Engineer: The target is an SRPBCC family protein from an unclassified Vibrio. Its sequence is MSALTFNETLELEHVFKAPIERVFAAWTNAEMLALWFGPEHFSVVNVKANCQKNGRYDITIESPDKNLIRHYGEYLEVDEPTTLIFTWEIENQSCQGSVGHKATTIVELNFISQGQTTLLQLKHEKLPDDVALDGHRFGWMSSFDSLSTLLEQQY

The starting design is a 72-residue minibinder: GKEKVIELLKELAEKSDENARKEIENFLKSFKKARSKSEYKKQYRKLAFILMFNNVDRELARELRKEIKKLQ

Computed backbone of the complex, before any changes:
């Protein structure tokens, strides 16, 4: 990352067919995260989440090719059930330095109740380049589909 | 154009590790056969996710993204 300034923010929205409290819990409870976190065909192999301001999370997923991808950071704001803001760093534990960064990024989630459904607005800031932006777009979109399926199955 | 994207994919694959190279070559095969933007757009997003986690030439990957966006 030379002198180039990359300043795009990834913005996504998704409507979950569940009340706001259930959606918020799915993002903040380690047992729930273990069931849905990560894109299709990846599996959660380890998860820790102390979801309170200054608490930390650490989630490792495994790719179909057996790469271990660690996601970790610190909760900056936990305002249940409407706001969750955390730092986000990733590390490919199977391959040193493969992510083009040790950039600390920021994920901001806003949960908006629509009664029996919930609108989630995601902003992912400080992403280091276009590759990271496109990759996270895929990862989040696929993860949202998995979460939707989980939430719909519990009824 | 499409020919430039193919050239960049081949160069990127050559300069990538085994995991990334495999995924780049798989995308290349699908891209060559694609008849519409929708057929390769989803596959490219999946490729970008894989490239994000692997040792790849980030400058070539950025150029690839630019050329793919030009295929409007």
């Amino acid at each position: 990352m030379s002198a180039l300034t990359f300043n795009e923010t990834l913005e996504l929205e998704h409507v979950f067919k569940a009340p706001i409290e259930r959606v918020f819990a799915a993002w903040t409870n380690a047992e729930m995260l273990a069931l849905w976190f990560g894109p299709e065909h990846f599996s959660v192999v380890n998860v820790k989440a102390n979801c309170q301001k200054n608490g930390r999370y650490d989630i490792t997923i495994e790719s179909p090719d057996k790469n271990l991808i660690r996601h970790y950071g610190e909760y900056l704001e936990v305002d249940e059930p409407t706001t969750l803001i955390f730092t986000w760093e990733i590390e490919n534990q199977s391959c040193q330095g493969s992510v083009g960064h040790k950039a600390t990024t920021i994920v901001e989630l806003n949960f908006i109740s629509q009664g029996q459904t919930t609108l989630l607005q995601l902003k992912h800031e400080k992403l280091p380049d276009d590759v990271a932006l496109d990759g996270h777009r895929f990862g989040w979109m696929s993860s949202f589909d998995s979460l939707s399926t989980l939430l719909e199955q519990q009824y | 154009g499409k020919e430039k994207v193919i050239e960049l994919l081949k160069e990127l694959a050559e300069k990538s590790d085994e995991n990334a190279r495999k995924e780049i070559e798989n995308f290349l095969k699908s891209f060559k056969k694609a008849r519409s933007k929708s057929e390769y757009k989803k596959q490219y997003r999946k490729l970008a996710f894989i490239l994000m986690f692997n040792n790849v030439d980030r400058e070539l990957a950025r150029e690839l993204r630019k050329e793919i966006k030009k295929l409007q």

Where does it sit?

Analyst: It lies against a target helix containing D130, V131, D134, G135, H136 and F138, and reaches nearby strands at I69, I90 and N92 and loops at P39, F42, D65 and D129. The binder's third helix supplies most of the contacts. All structures and changes in binding here come from a computer model's assessment of predicted interfaces, and none is measured.

Engineer: Binder E23, in helix 2, sits near the target's D65, another negative charge. What does E23->H do?

Analyst: Computed binding stays about level, so the starting design remains the current lead. H23 hydrogen-bonds to D65, but easing that repulsion apparently matters little here.

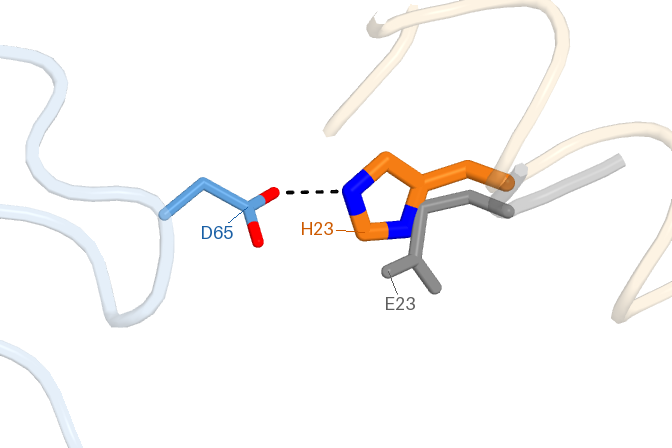
E23->H beside target D65, with the old side chain gray, the new one orange and target residues blue. Dashes in these pictures mark polar contacts in a single prediction; the text goes by what most predictions agree on, which may be fewer bonds.

Engineer: What about K22->M in helix 2 with R62->Y in helix 4? Neither original residue has a steady target contact.

Analyst: The mutant scores below the current lead. It has no reliable predicted placement, so contacts cannot explain the drop.

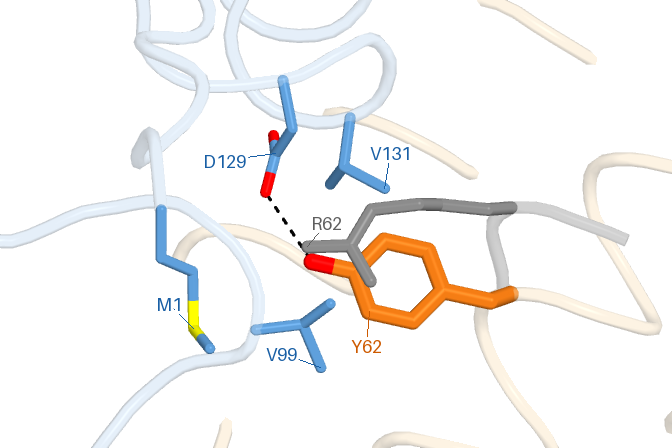
R62->Y with target V99, D129 and V131.

Engineer: Binder N19 grazes target N67, while M52 in helix 3 rests against target I90, A132, G135 and H136. How does N19->T with M52->F fare?

Analyst: Computed binding goes down sharply, and the binder's position becomes uncertain. A rigid ring may not fit where flexible methionine lies against the target helix, though N19->T could contribute.

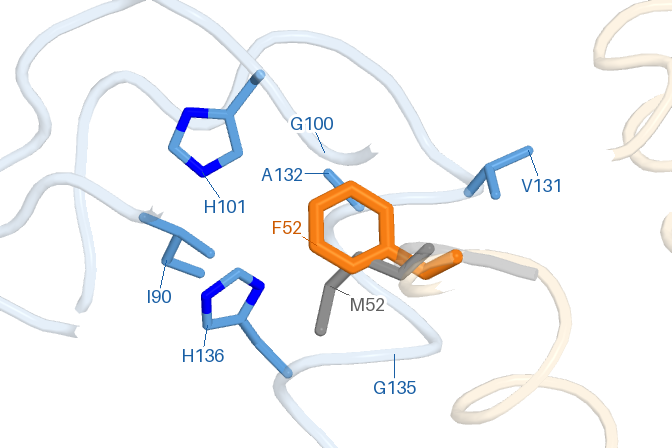
M52->F with target I90, A132, G135 and H136.

Engineer: And M52->Y at that same spot, with F49->W? Binder F49 covers target P39, F42, G135, F138 and G139.

Analyst: That pair scores far below the current lead, again without a dependable arrangement. Enlarging two neighbors on one helix face plausibly crowds the interface.

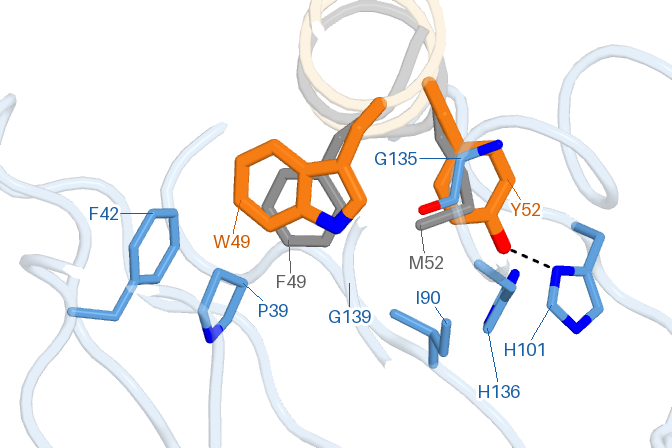
M52->Y and F49->W with target P39, F42, I90, G135 and H136.

Engineer: Binder loop residue N55 touches target S98, and R65 in helix 4 forms salt bridges with target D130 and D134. What happens with N55->D and R65->M?

Analyst: Computed binding goes up greatly, and this becomes the current lead. D55 only skims target S98, V99 and G100, while M65 packs against target V131. The binder shifts: its N19 and E23 gain hydrogen bonds to target N67, and its Y44 gains one to target D134, while its K46, A48 and F49 lose some packing. The new seating may outweigh the lost salt bridges, but neither mutation can be credited alone.

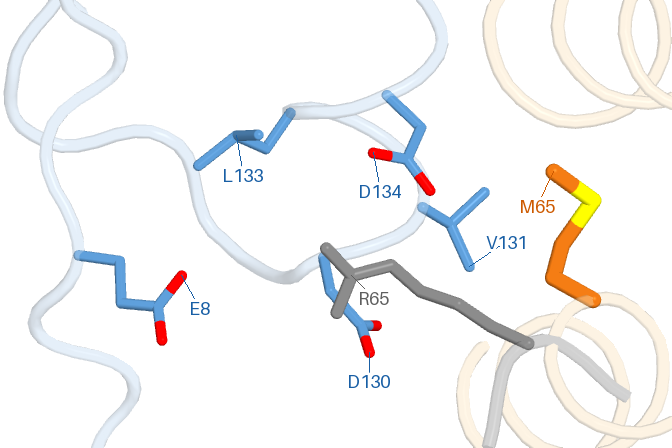
R65->M with target D130, V131 and D134.

Engineer: Now binder M52 contacts target G135 and H136, and A61 in helix 4 meets target V131. What of M52->Q with A61->S?

Analyst: It scores well below the current lead. Q52 keeps those contacts, reaches target I90 and hydrogen-bonds to H136, while S61 hardly reaches V131. Burying polar groups probably costs more than the new bonds repay.

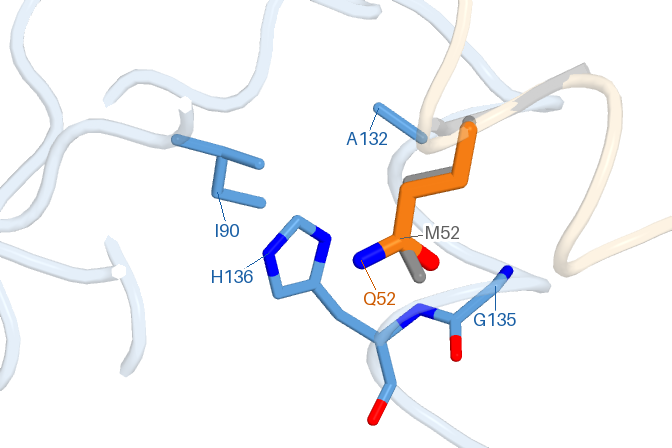
M52->Q with target I90, G135 and H136.

Engineer: Take N19->Q with A48->L. Binder N19 hydrogen-bonds to target N67 and touches C95, and A48 in helix 3 touches target F138.

Analyst: Computed binding goes down. Q19 keeps the N67 bond, and L48 spreads over target D134, G135 and F138. Although other contacts form, binder Y44 loses its D134 bond and binder R45 leaves F138, so the leucine may be displacing its neighbors.

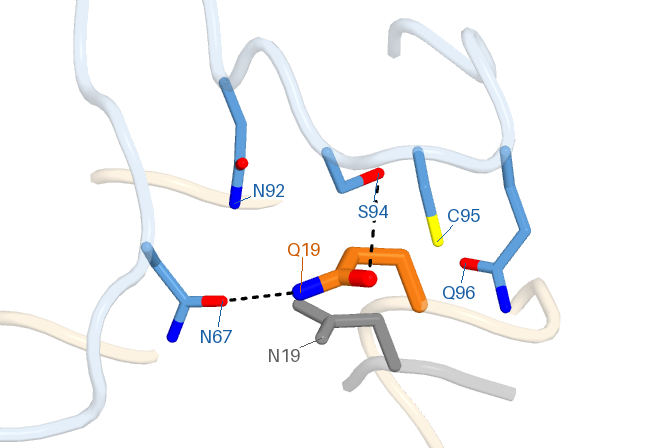
N19->Q with target N67, S94 and C95.

Engineer: In helix 4, R58 pairs with target D129 and leans on V131, while binder K66 has no steady partner. How do R58->V and K66->R compare?

Analyst: They bring computed binding down steeply. V58 scarcely reaches the target, and R66 still has no partner. Losing the long, positive side chain that bridges to D129 is the likely cause.

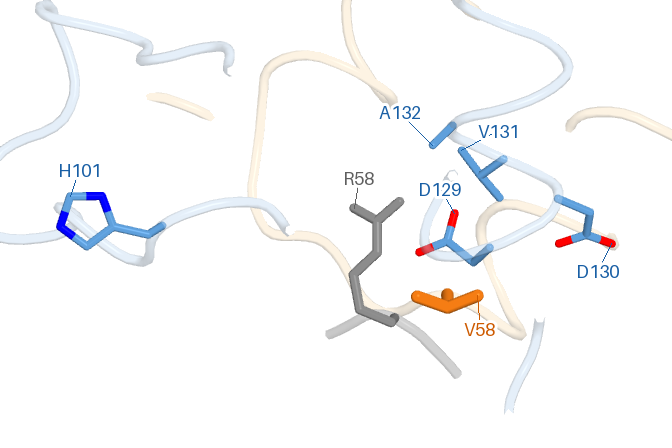
R58->V with target D129, D130 and V131.

Engineer: What about Y44->F and L51->I in helix 3? Y44 hydrogen-bonds to target D134 and lies against F138, and L51 touches target V131.

Analyst: This mutant scores below the current lead. Both packing contacts survive, but F44 has no hydroxyl to offer D134. That uncompensated loss or isoleucine's different branching could be responsible.

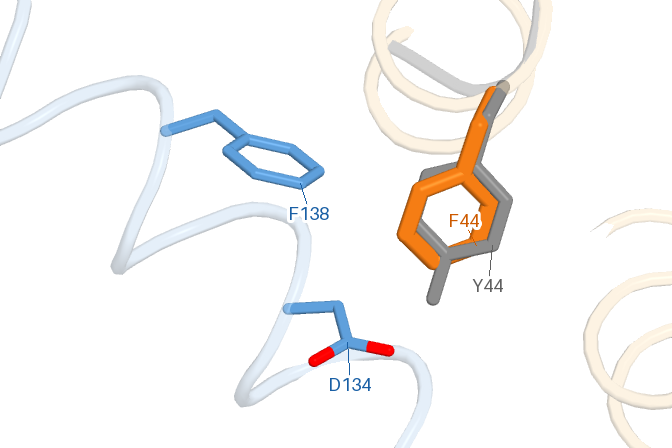
Y44->F with target D134 and F138.

Engineer: Binder F53 in helix 3 sits against target F42, I69 and I90, with a backbone hydrogen bond to N92. What does F53->Y give?

Analyst: Computed binding goes up, and Y53 joins the current lead. Its contacts are unchanged, so they do not explain the gain. A hydroxyl may suit the polar rim of this hydrophobic patch.

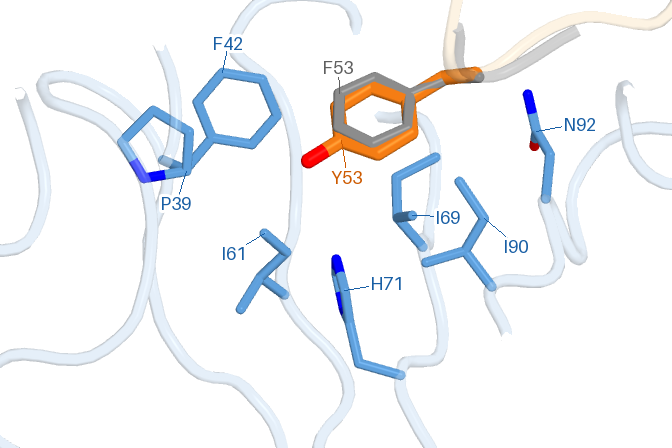
F53->Y with target F42, I69, H71, I90 and N92.

Engineer: Consider N26->K with Y44->L. N26 in helix 2 has no lasting contact, and Y44 still engages target D134 and F138.

Analyst: The pair scores above the current lead and replaces it. K26 forms a salt bridge with target D65. L44 keeps F138 but gives up the bond to D134, which binder M65 now packs against and binder K69 pairs with. The added charge pairs may account for the gain, and the tyrosine's hydrogen bond appears replaceable.

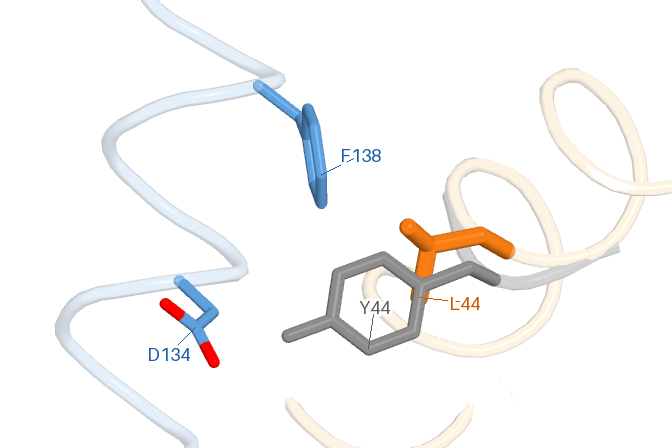
Y44->L with target D134 and F138.

Engineer: What if E23->H comes with M52->Y? Binder E23 lies near target D65 and bonds to N67, and M52 contacts target I90, G135 and H136.

Analyst: Computed binding goes far down, with no trustworthy placement. Since E23->H alone is neutral in the starting design, suspicion falls on an aromatic ring at position 52.

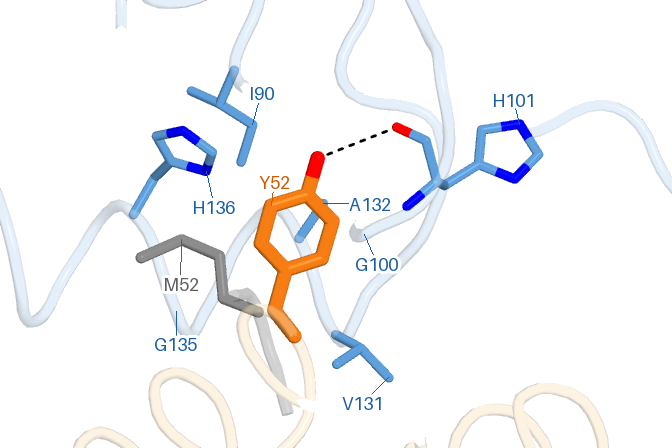
M52->Y with target I90, G135 and H136.

Engineer: And A61->V alone, where the binder's alanine touches target V131?

Analyst: It scores far below the current lead. V61 still meets V131, but binder L51, R45 and K69 lose their contacts with target V131, F138 and D134, respectively. The extra bulk seems to wedge the surfaces apart.

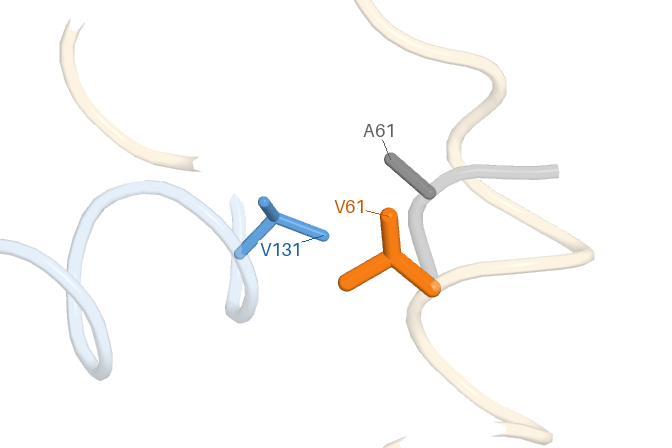
A61->V with target V131.

Engineer: Binder loop residue D17 brushes target C95. Y53 retains its patch and now also packs against and hydrogen-bonds to target H71. What follows from D17->W with Y53->L?

Analyst: Computed binding goes down a long way. W17 finds no steady partner, and L53 keeps only target I69 and the backbone bond to N92. Contacts rearrange elsewhere, with binder K26 losing its salt bridge. Leucine probably cannot fill the space the ring covers.

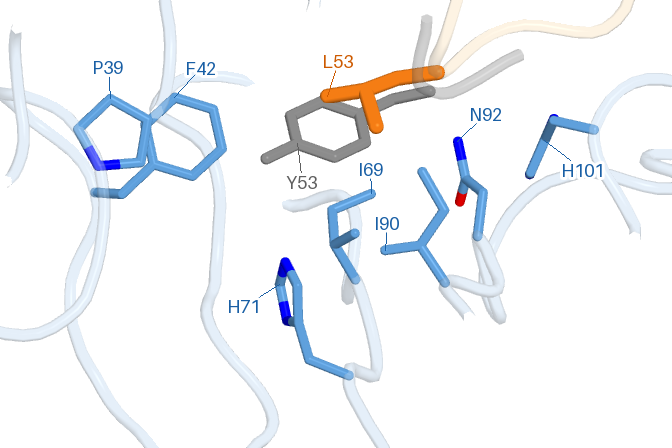
Y53->L with target F42, I69, H71 and I90.

Engineer: How about K26->S with L51->T? K26 pairs with target D65, and L51 rests on target V131.

Analyst: Together they score below the current lead. S26 loses the salt bridge, and T51 only grazes V131. Either shortened side chain could explain it.

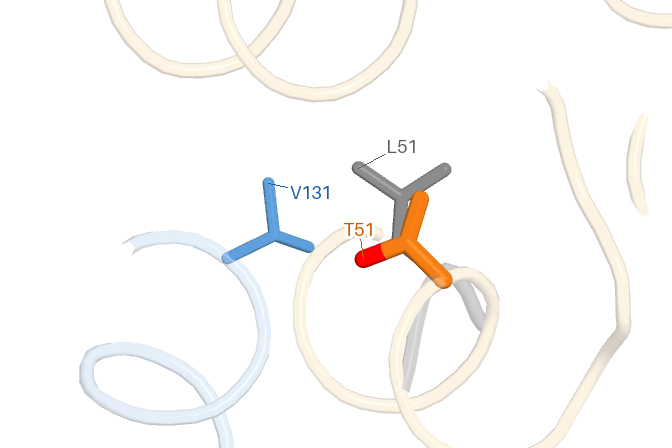
L51->T with target V131.

Engineer: Binder E23 still bonds to target N67 near D65, and R58 touches target H101 and V131 while pairing with D129. What do E23->P and R58->K do?

Analyst: Computed binding goes down. P23 touches D65, but both it and binder N19 lack a bond to N67. K58 keeps the salt bridge without the packing. Proline may disturb helix 2, and lysine may be an incomplete substitute for arginine's broad tip.

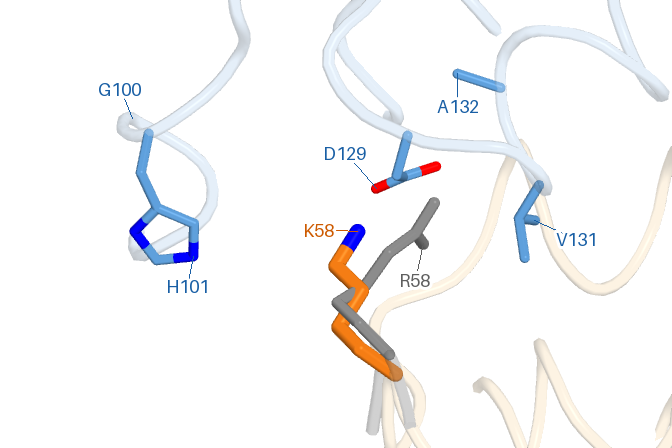
R58->K with target H101, D129 and V131.

Engineer: Suppose that same E23, beside target D65 and N67, takes E23->Q, together with F49->I. Binder F49 covers target P39, F42, F138 and G139.

Analyst: This mutant scores above the current lead, and both mutations carry forward. Q23 keeps the N67 bond and rests against D65 without repulsion. I49 retains the ring's partners, and binder A48 gains target D134, though binder L51 and N54 lose contacts. Removing the charge while keeping the bond may help, as may a more compact residue at 49.

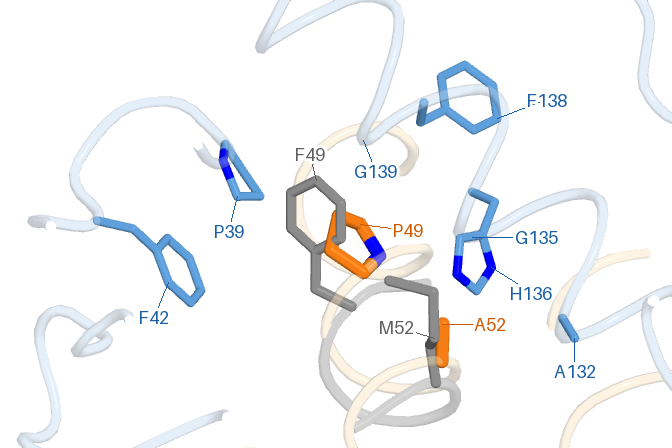
M52->A and F49->P with target P39, F42, G135, H136 and F138.

Engineer: Set that mutant aside briefly and return to the lead just before it. How does F49->P with M52->A compare there? F49 covers the patch just described, and M52 touches target I90, G135 and H136.

Analyst: That mutant, which precedes E23->Q with F49->I in the series, scores far below its lead and is dropped. P49 merely brushes target G135, and A52 keeps only G135. Much of the central packing disappears, and proline probably distorts helix 3. The design carrying Q23 and I49 is the current lead from here.

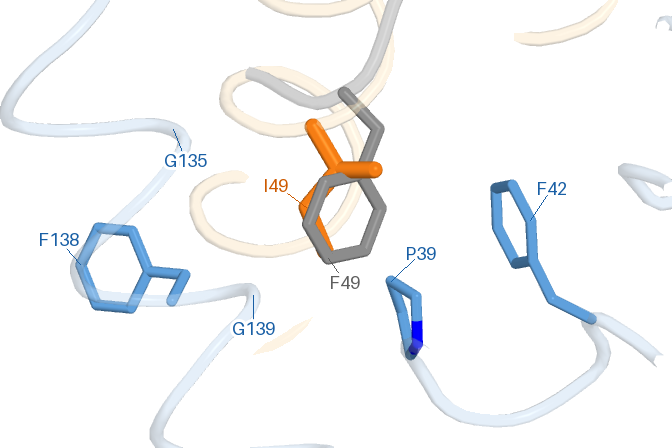
F49->I with target P39, F42, F138 and G139.

Engineer: Binder N19 bonds to target N67, and A48 touches target D134 and F138. What about N19->Q with A48->K?

Analyst: Computed binding goes down heavily. K48 gains a salt bridge to D134, but binder L44 and I49 lose F138, and neither Q19 nor Q23 bonds to N67. A larger residue at 48 may again unsettle its neighbors, but both mutants at that position include N19->Q, so the causes cannot be separated.

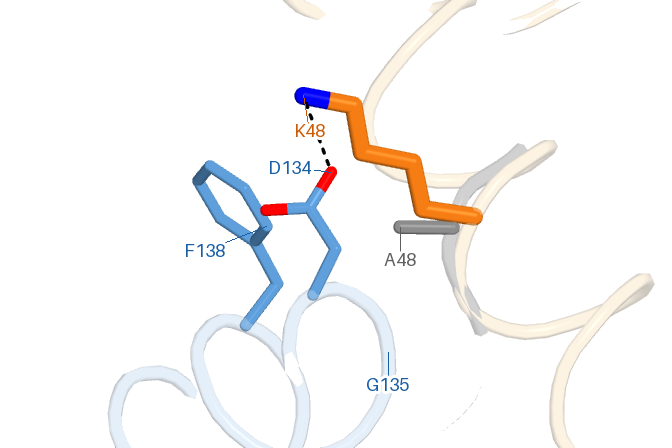
A48->K with target D134, G135 and F138.

Engineer: Which design comes out best overall?

Analyst: The one carrying E23->Q, N26->K, Y44->L, F49->I, F53->Y, N55->D and R65->M. It scores far above the start, with a confidently predicted interface. Its sequence is GKEKVIELLKELAEKSDENARKQIEKFLKSFKKARSKSEYKKQLRKLAIILMYNDVDRELARELMKEIKKLQ

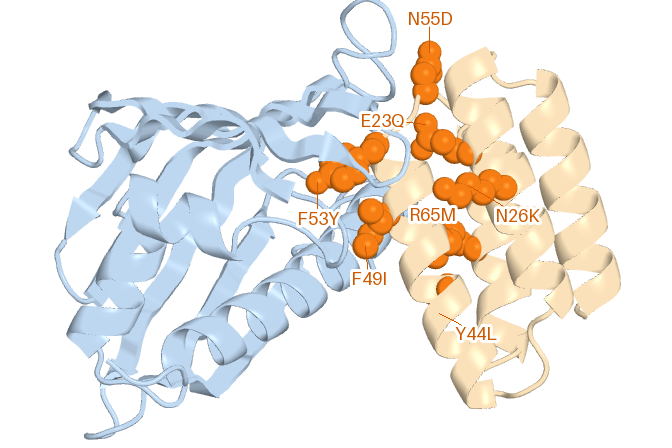
The final complex, with the target pale blue, the binder pale orange and side chains that differ from the start as orange spheres.

Engineer: What does this target want from a binder?

Analyst: The predictions favor a closely fitted hydrophobic face on helix 3: isoleucine at 49 against target P39, F42 and F138, flexible methionine at 52 over target G135 and H136, and tyrosine at 53 among target F42, I69, H71 and I90. They favor alanine at 61, facing target V131, and less certainly at 48.

Around that center, they favor positive residues at binder 26, 58 and 69, meeting target D65, D129 and D134, and neutral amides at 19 and 23 bonding to target N67. They argue against aromatic, polar or tiny replacements at 52, extra bulk at 61, losing the ring at 53 and prolines within helices, though most of that evidence comes from paired mutations. An added hydrogen bond or salt bridge is not expected to help if it costs the surrounding packing.